# Designing a minibinder for U24-ctenitoxin-Pn1a

How can a helical binder cover a surface where aromatic rings and prolines lie beside polar and charged groups? Burying nonpolar atoms is generally favorable, but a polar group that gives up its water needs a new partner. This site on U24-ctenitoxin-Pn1a, from the spider Trichonephila inaurata madagascariensis, poses that problem across loops and short strands.

Target sequence: MVPNCDANGDYMPMQCFQGSKFCSCYDKSGNPITQPSTKLKSCKCMVQKHEAQSKRLIGNFIPQCETDGTYKKTQCNGSTGYCYCVNLMTGEKKGDAKRGMMNC

Starting binder, 75 residues: DEVERMLRVMLAQSERFLSPPMRHFVRWAWREYRRNEEGEIEDEEIYRAMLRFLRREFRRLMRRIAEEEEEEEEQ

The binder meets the site with helices 2 and 3. Each round mutates the template, meaning the best design so far. All structures and binding changes here are computed predictions, with no laboratory measurement behind them.

## Round 1

Problem: Binder P21, in helix 2, touches target M1 and F17, while binder A49, in helix 3, touches target F22. What do P21R and A49I do together?

Solution: Predicted binding is greatly reduced, so the starting design remains the template. The variant cannot be placed reliably on the target, and either mutation could be responsible.

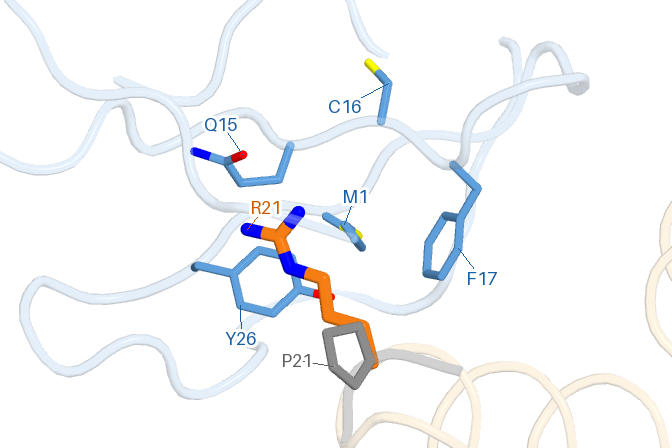
P21R on the template's pose, with the old side chain gray, the new one orange, and target M1, Q15, C16, F17 and Y26 blue. Throughout, dashed lines are the polar contacts of just the one model drawn; the text goes by what most predictions agree on, which may be fewer bonds.

## Round 2

Problem: Binder F25, in helix 2, sits against target F17, F22 and P36. How does F25L fare?

Solution: It comes out far behind in the prediction, without a dependable pose. Leucine is hydrophobic but probably cannot reproduce the fit of a flat ring among these three residues.

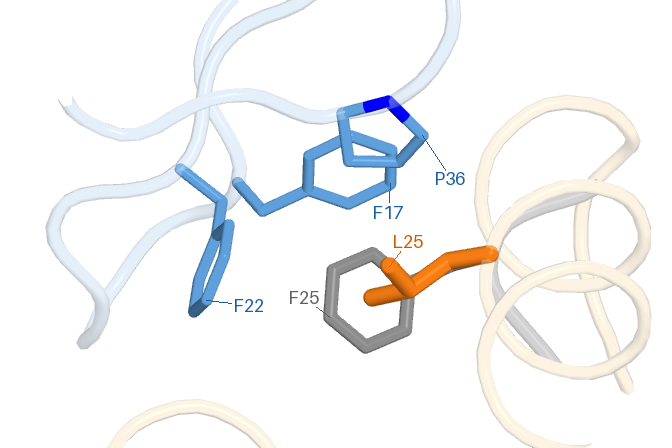
F25L on the template's pose, with target F17, F22 and P36.

## Round 3

Problem: Binder M50, in helix 3, rests on target F22. What is the effect of M50W?

Solution: Predicted binding is weaker. Tryptophan still meets target F22, and binder I46 gains contact with target T38, so lost contacts do not explain it. The bulky ring may fit less comfortably than flexible methionine.

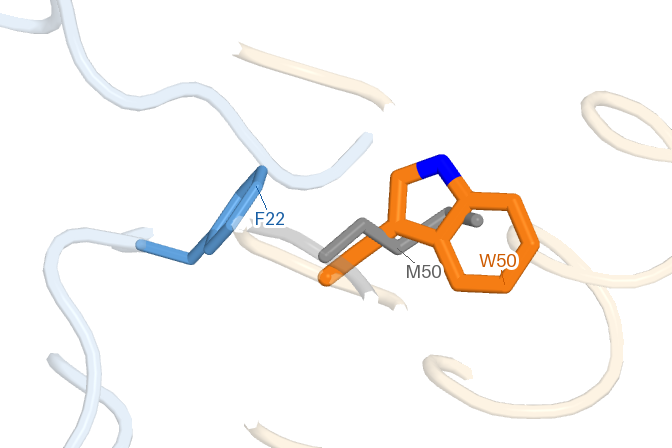
M50W beside target F22.

## Round 4

Problem: Binder W28, in helix 2, lies against target F22, Q35 and P36. What follows from W28M?

Solution: The predicted effect is strongly negative, and the binder's placement becomes uncertain. A slender methionine probably cannot cover the surface that the broad indole ring spans.

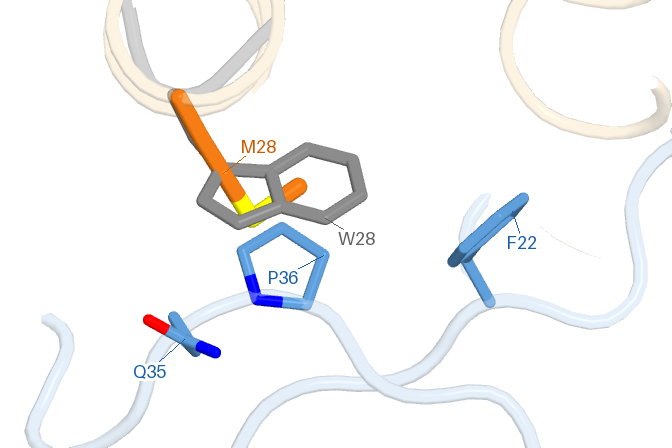
W28M on the template's pose, with target F22, Q35 and P36.

## Round 5

Problem: Binder N36, in helix 2, and binder D43, in a loop, have no consistent target contact. What happens with N36R and D43E?

Solution: The pair is predicted to be very harmful, and no reliable complex emerges. The contacts offer no explanation, and the two effects cannot be separated.

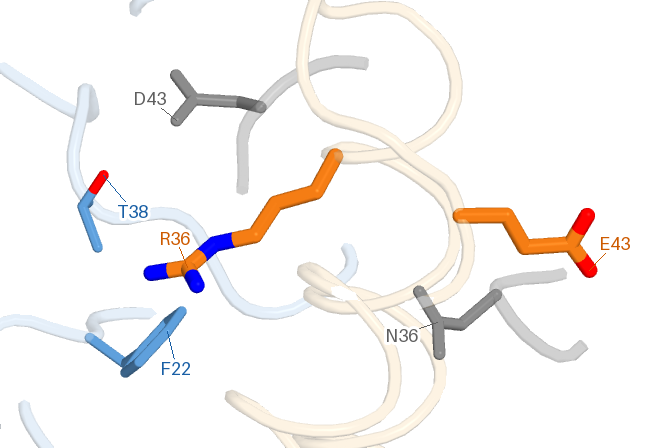
D43E and N36R on the template's pose, with target F22 and T38.

## Round 6

Problem: F25Y adds a hydroxyl to the binder ring that touches target F17, F22 and P36. How does the prediction respond?

Solution: Predicted binding is much weaker, with no trustworthy pose. The hydroxyl may crowd its neighbors or be buried without a partner, suggesting that aromatic character alone is insufficient here.

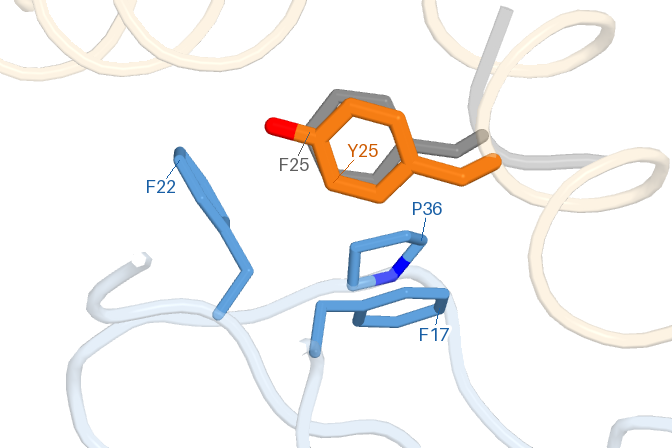
F25Y with target F17, F22 and P36.

## Round 7

Problem: A49K puts a long, charged side chain where the binder's alanine meets target F22. What is the result?

Solution: Predicted binding is reduced. Lysine keeps that contact and binder P21 reaches target Y26, but binder F53 loses target G19. Accommodating lysine may shift the nearby packing.

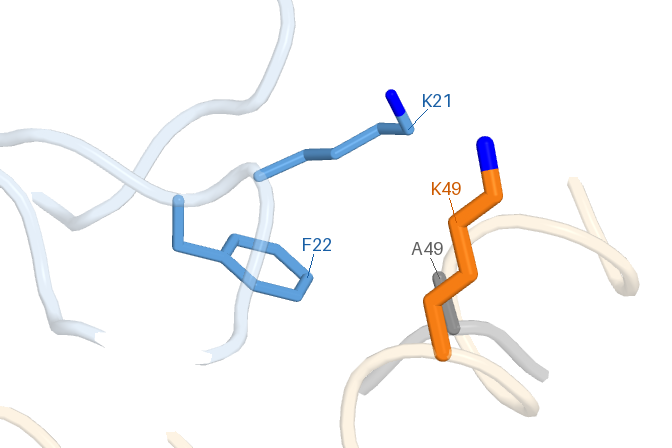
A49K with target K21 and F22.

## Round 8

Problem: Binder F53, in helix 3, covers target F17, G19 and S20. Where does F53L leave the design?

Solution: It comes out behind in the prediction. Leucine retains target F17 and S20 but misses G19, although binder R56 gains a hydrogen bond to the backbone of target Q18. The larger ring probably covers this loop better.

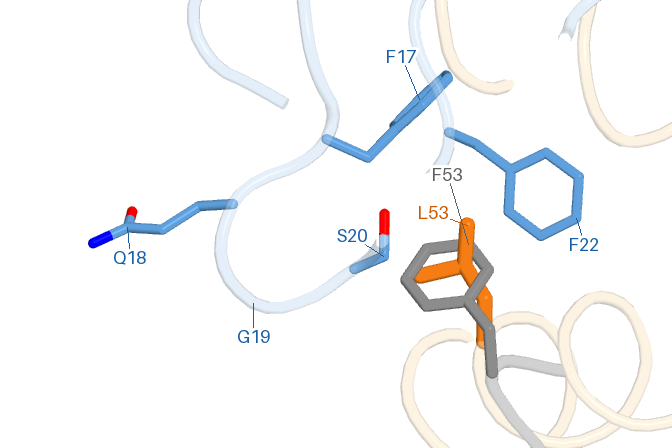
F53L with target F17, Q18, G19, S20 and F22.

## Round 9

Problem: F25N swaps the binder ring against target F17, F22 and P36 for a small amide. What does this do?

Solution: Predicted binding falls sharply, and the pose is unresolved. Asparagine likely leaves space unfilled while bringing polar atoms into nonpolar surroundings.

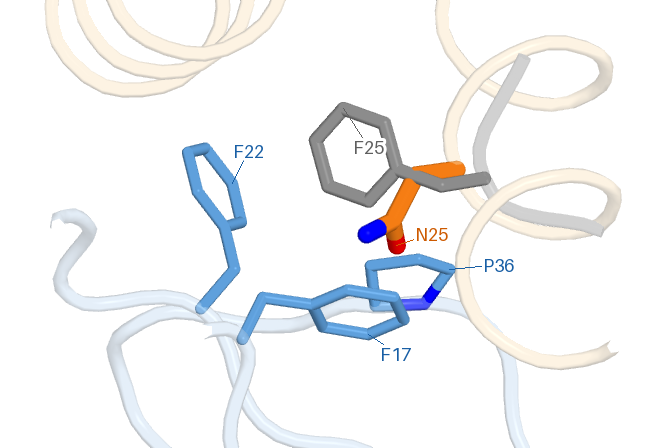
F25N on the template's pose, with target F17, F22 and P36.

## Round 10

Problem: Binder R56, in helix 3, touches target G19 and hydrogen-bonds to its backbone, while binder P21 meets target M1 and F17. How do P21R and R56Q fare together?

Solution: Their predicted effect is strongly negative, with no credible placement. Sharing P21R with round 1 makes that mutation a suspect, though neither round isolates it.

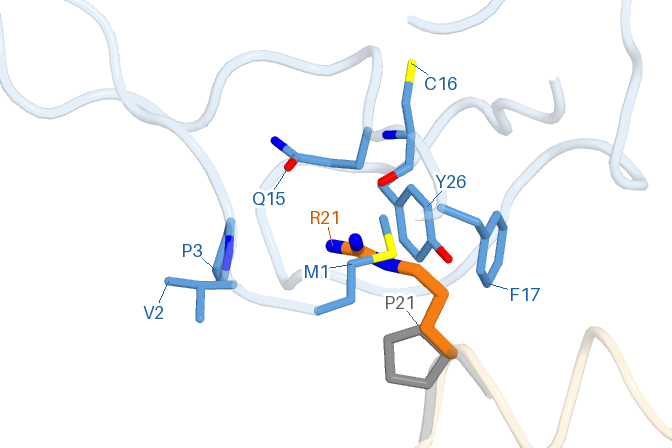
P21R on the template's pose, near target residues including M1, F17 and Y26.

## Round 11

Problem: Binder M22, in helix 2, only grazes target F17, and binder R56 hydrogen-bonds to target G19. What comes of M22F with R56Q?

Solution: Predicted binding is weaker. The new ring settles against target F17 and binder P21 gains target Y26, but glutamine merely brushes target Q18 and G19. Losing the hydrogen bond may outweigh the added packing, though neither mutation is tested alone.

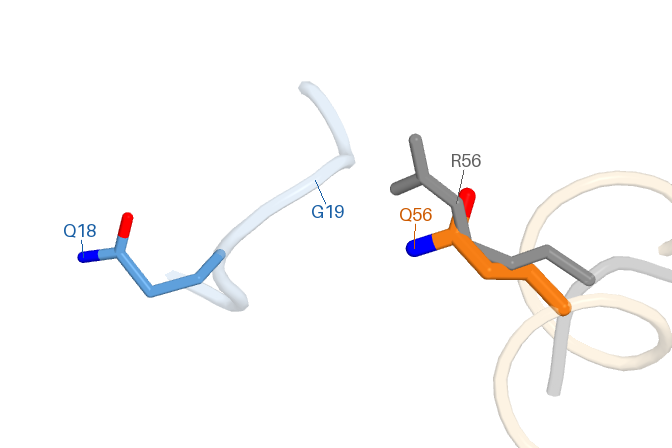
R56Q with target Q18 and G19.

## Round 12

Problem: Binder F25 contacts target F17, F22 and P36, and binder M50 also meets target F22. What do F25M and M50K do?

Solution: The variant falls far behind in the prediction and lacks a reliable pose. Ring loss would fit the earlier results at position 25, but a charge beside target F22 could also contribute.

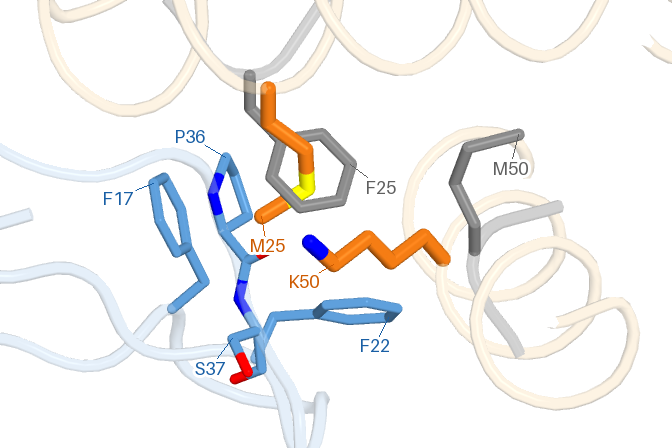
F25M and M50K on the template's pose, with target F17, F22, P36 and S37.

## Round 13

Problem: Binder P21 touches target M1 and F17. What does P21R do by itself?

Solution: It is predicted to be very harmful, leaving the placement uncertain. Arginine's charge probably suits these nonpolar neighbors poorly. This mutation could account for rounds 1 and 10, although that does not clear its partners.

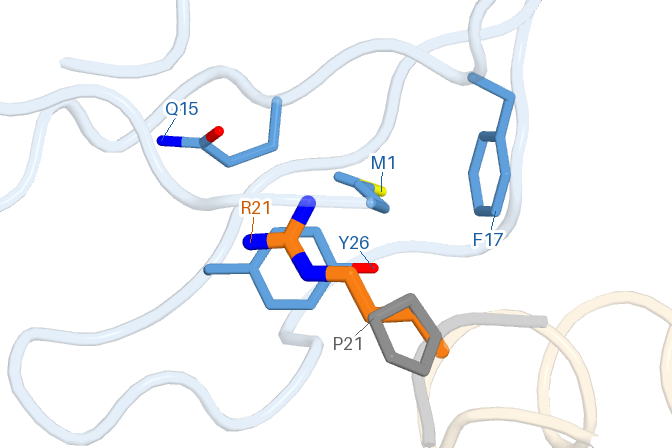
P21R on the template's pose, with target M1, Q15, F17 and Y26.

## Round 14

Problem: Binder H24, in helix 2, lies against target P32 and P36. What is the effect of H24F?

Solution: Predicted binding is improved, and this variant becomes the template. Phenylalanine keeps both prolines and adds target F17. Elsewhere, binder D43 gains a salt bridge with target K39, while binder P21 loses target F17. A less polar ring likely matches this hydrophobic patch better.

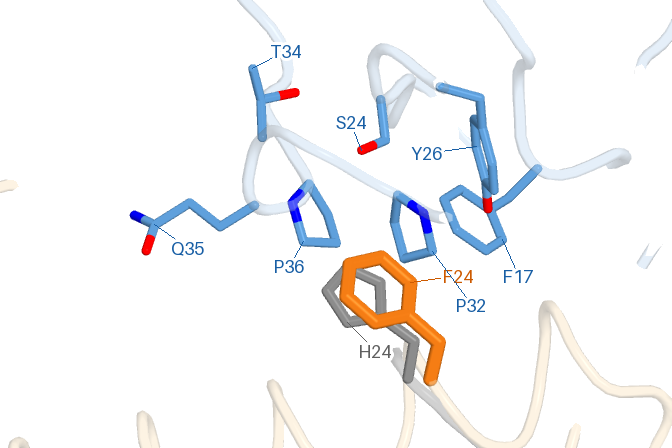
H24F with target residues including F17, P32 and P36.

## Round 15

Problem: Binder F24 now spans target F17, P32 and P36. How does F24A compare?

Solution: Predicted binding is much weaker, so F24 stays. Alanine only skims target P32. Binder P21 and M22 pick up target F17, but the salt bridge to target K39 disappears, as does binder F53's contact with target G19. The ring probably helps seat the wider interface.

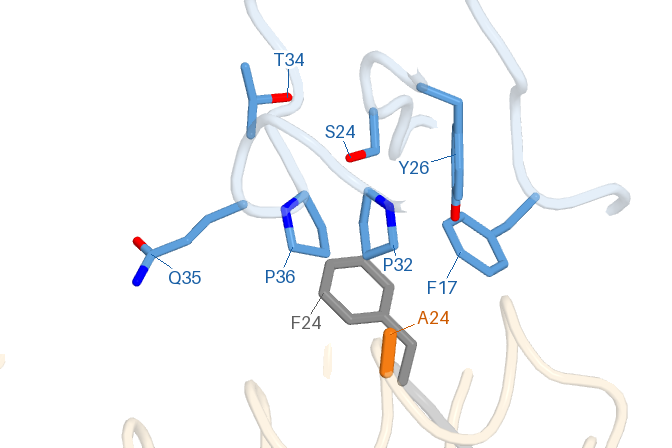
F24A with target residues including F17, P32 and P36.

## Round 16

Problem: In the template, binder I46, in helix 3, touches target F22 and K39. What happens with I46E?

Solution: It comes out ahead in the prediction and is carried forward. Glutamate lies against target F22 and T38, hydrogen-bonds to that threonine's backbone and side chain, and forms a salt bridge with target K39. Its carbon stem apparently preserves packing while its carboxylate finds polar partners.

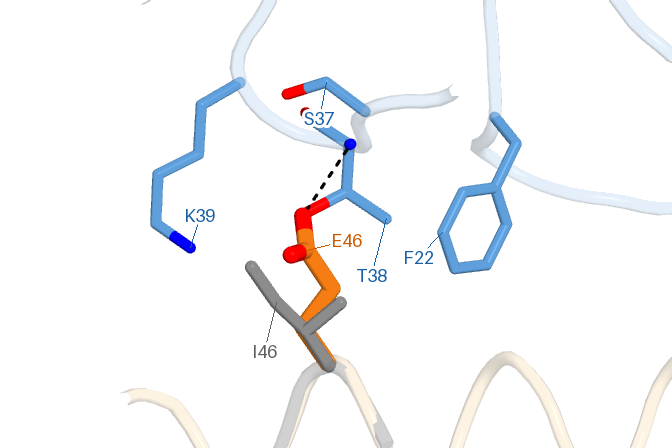
I46E with target F22, S37, T38 and K39.

## Round 17

Problem: Binder E74, near the end of helix 3, makes no lasting target contact. What does E74D do?

Solution: Predicted binding is essentially unchanged, and the template keeps E74. Aspartate also finds no regular partner, as seems reasonable for a swap that preserves charge away from the interface.

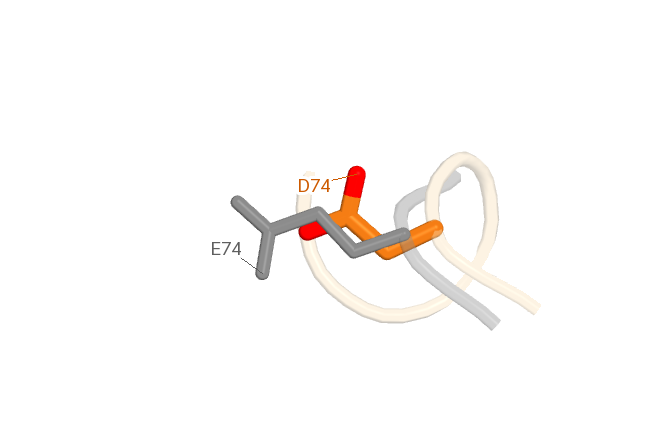
E74D, with no target residue close enough to show.

## Round 18

Problem: Binder D1, in a loop, has no consistent target contact, and binder P21 now touches only target M1. How do D1S and P21M fare?

Solution: Predicted binding is stronger, and both mutations enter the template. Methionine reaches target M1 and F17, while serine makes no stable contact. Added nonpolar packing is the likelier cause, though P21M is not tested alone.

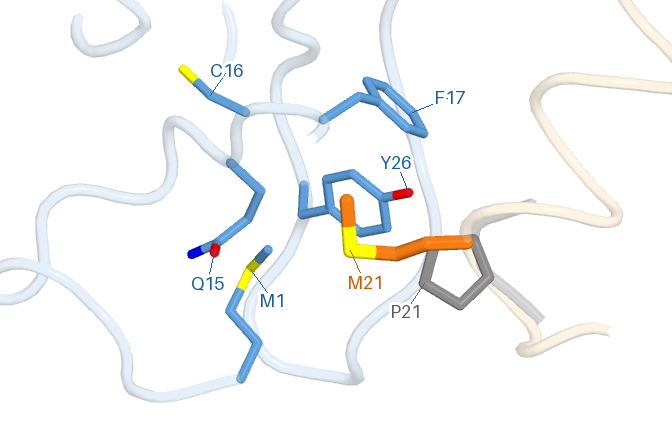
P21M with target M1, Q15, C16, F17 and Y26.

## Round 19

Problem: Binder D43 forms a salt bridge with target K39, and binder F53 covers target F17, G19 and S20. What follows from D43H with F53Y?

Solution: The predicted effect is strongly negative, with no dependable pose, so neither is kept. Histidine removes a negative charge, and tyrosine's hydroxyl may crowd the target loop. Either or both could matter.

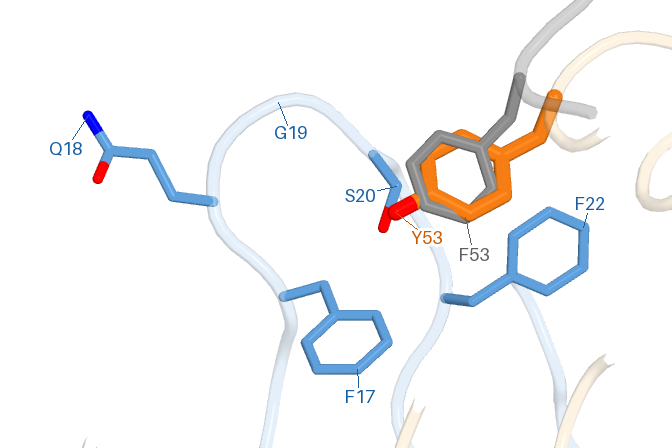
F53Y with target F17, Q18, G19, S20 and F22.

## What this target wants

The best design comes from round 18 and carries D1S, P21M, H24F and I46E. Its predicted binding is far stronger than the starting design's, and its interface is modelled with confidence.

Final sequence: SEVERMLRVMLAQSERFLSPMMRFFVRWAWREYRRNEEGEIEDEEEYRAMLRFLRREFRRLMRRIAEEEEEEEEQ

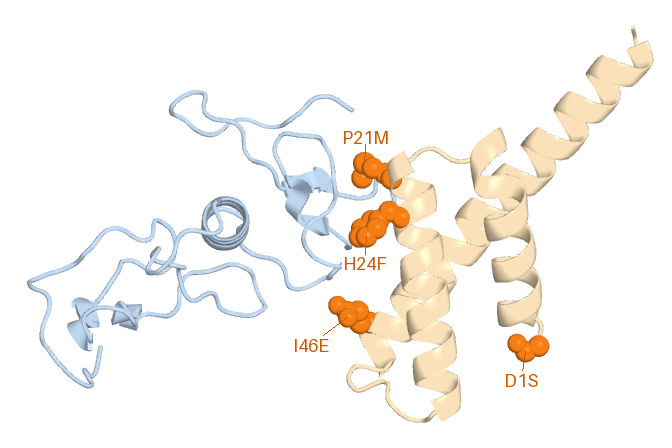
The final complex, with the target pale blue, the binder pale orange and the side chains that differ from the start as orange spheres.

The predictions favor a hydrophobic center over target F17, F22, P32 and P36, supplied by binder F24, F25 and W28. Shrinking any of these is predicted to be very harmful, and position 25 does not even accept tyrosine. Around them, the favored binder has a flexible, nonpolar M21 against target M1 and F17, a small A49 and a pliable M50 against target F22, and the F53 ring over target F17, G19 and S20.

At the edge, the predictions favor charges with partners. Binder E46 and D43 pair with target K39, and binder E46 also hydrogen-bonds to target T38. Binder R56 reaches the backbone of target G19. Of these three binder residues, only E46 is tested in isolation.

The predictions argue against arginine at binder position 21, lysine at 49, tryptophan at 50 and leucine at 53. Overall, they favor closely fitted nonpolar side chains in the middle, with charge reserved for places where the target can answer it.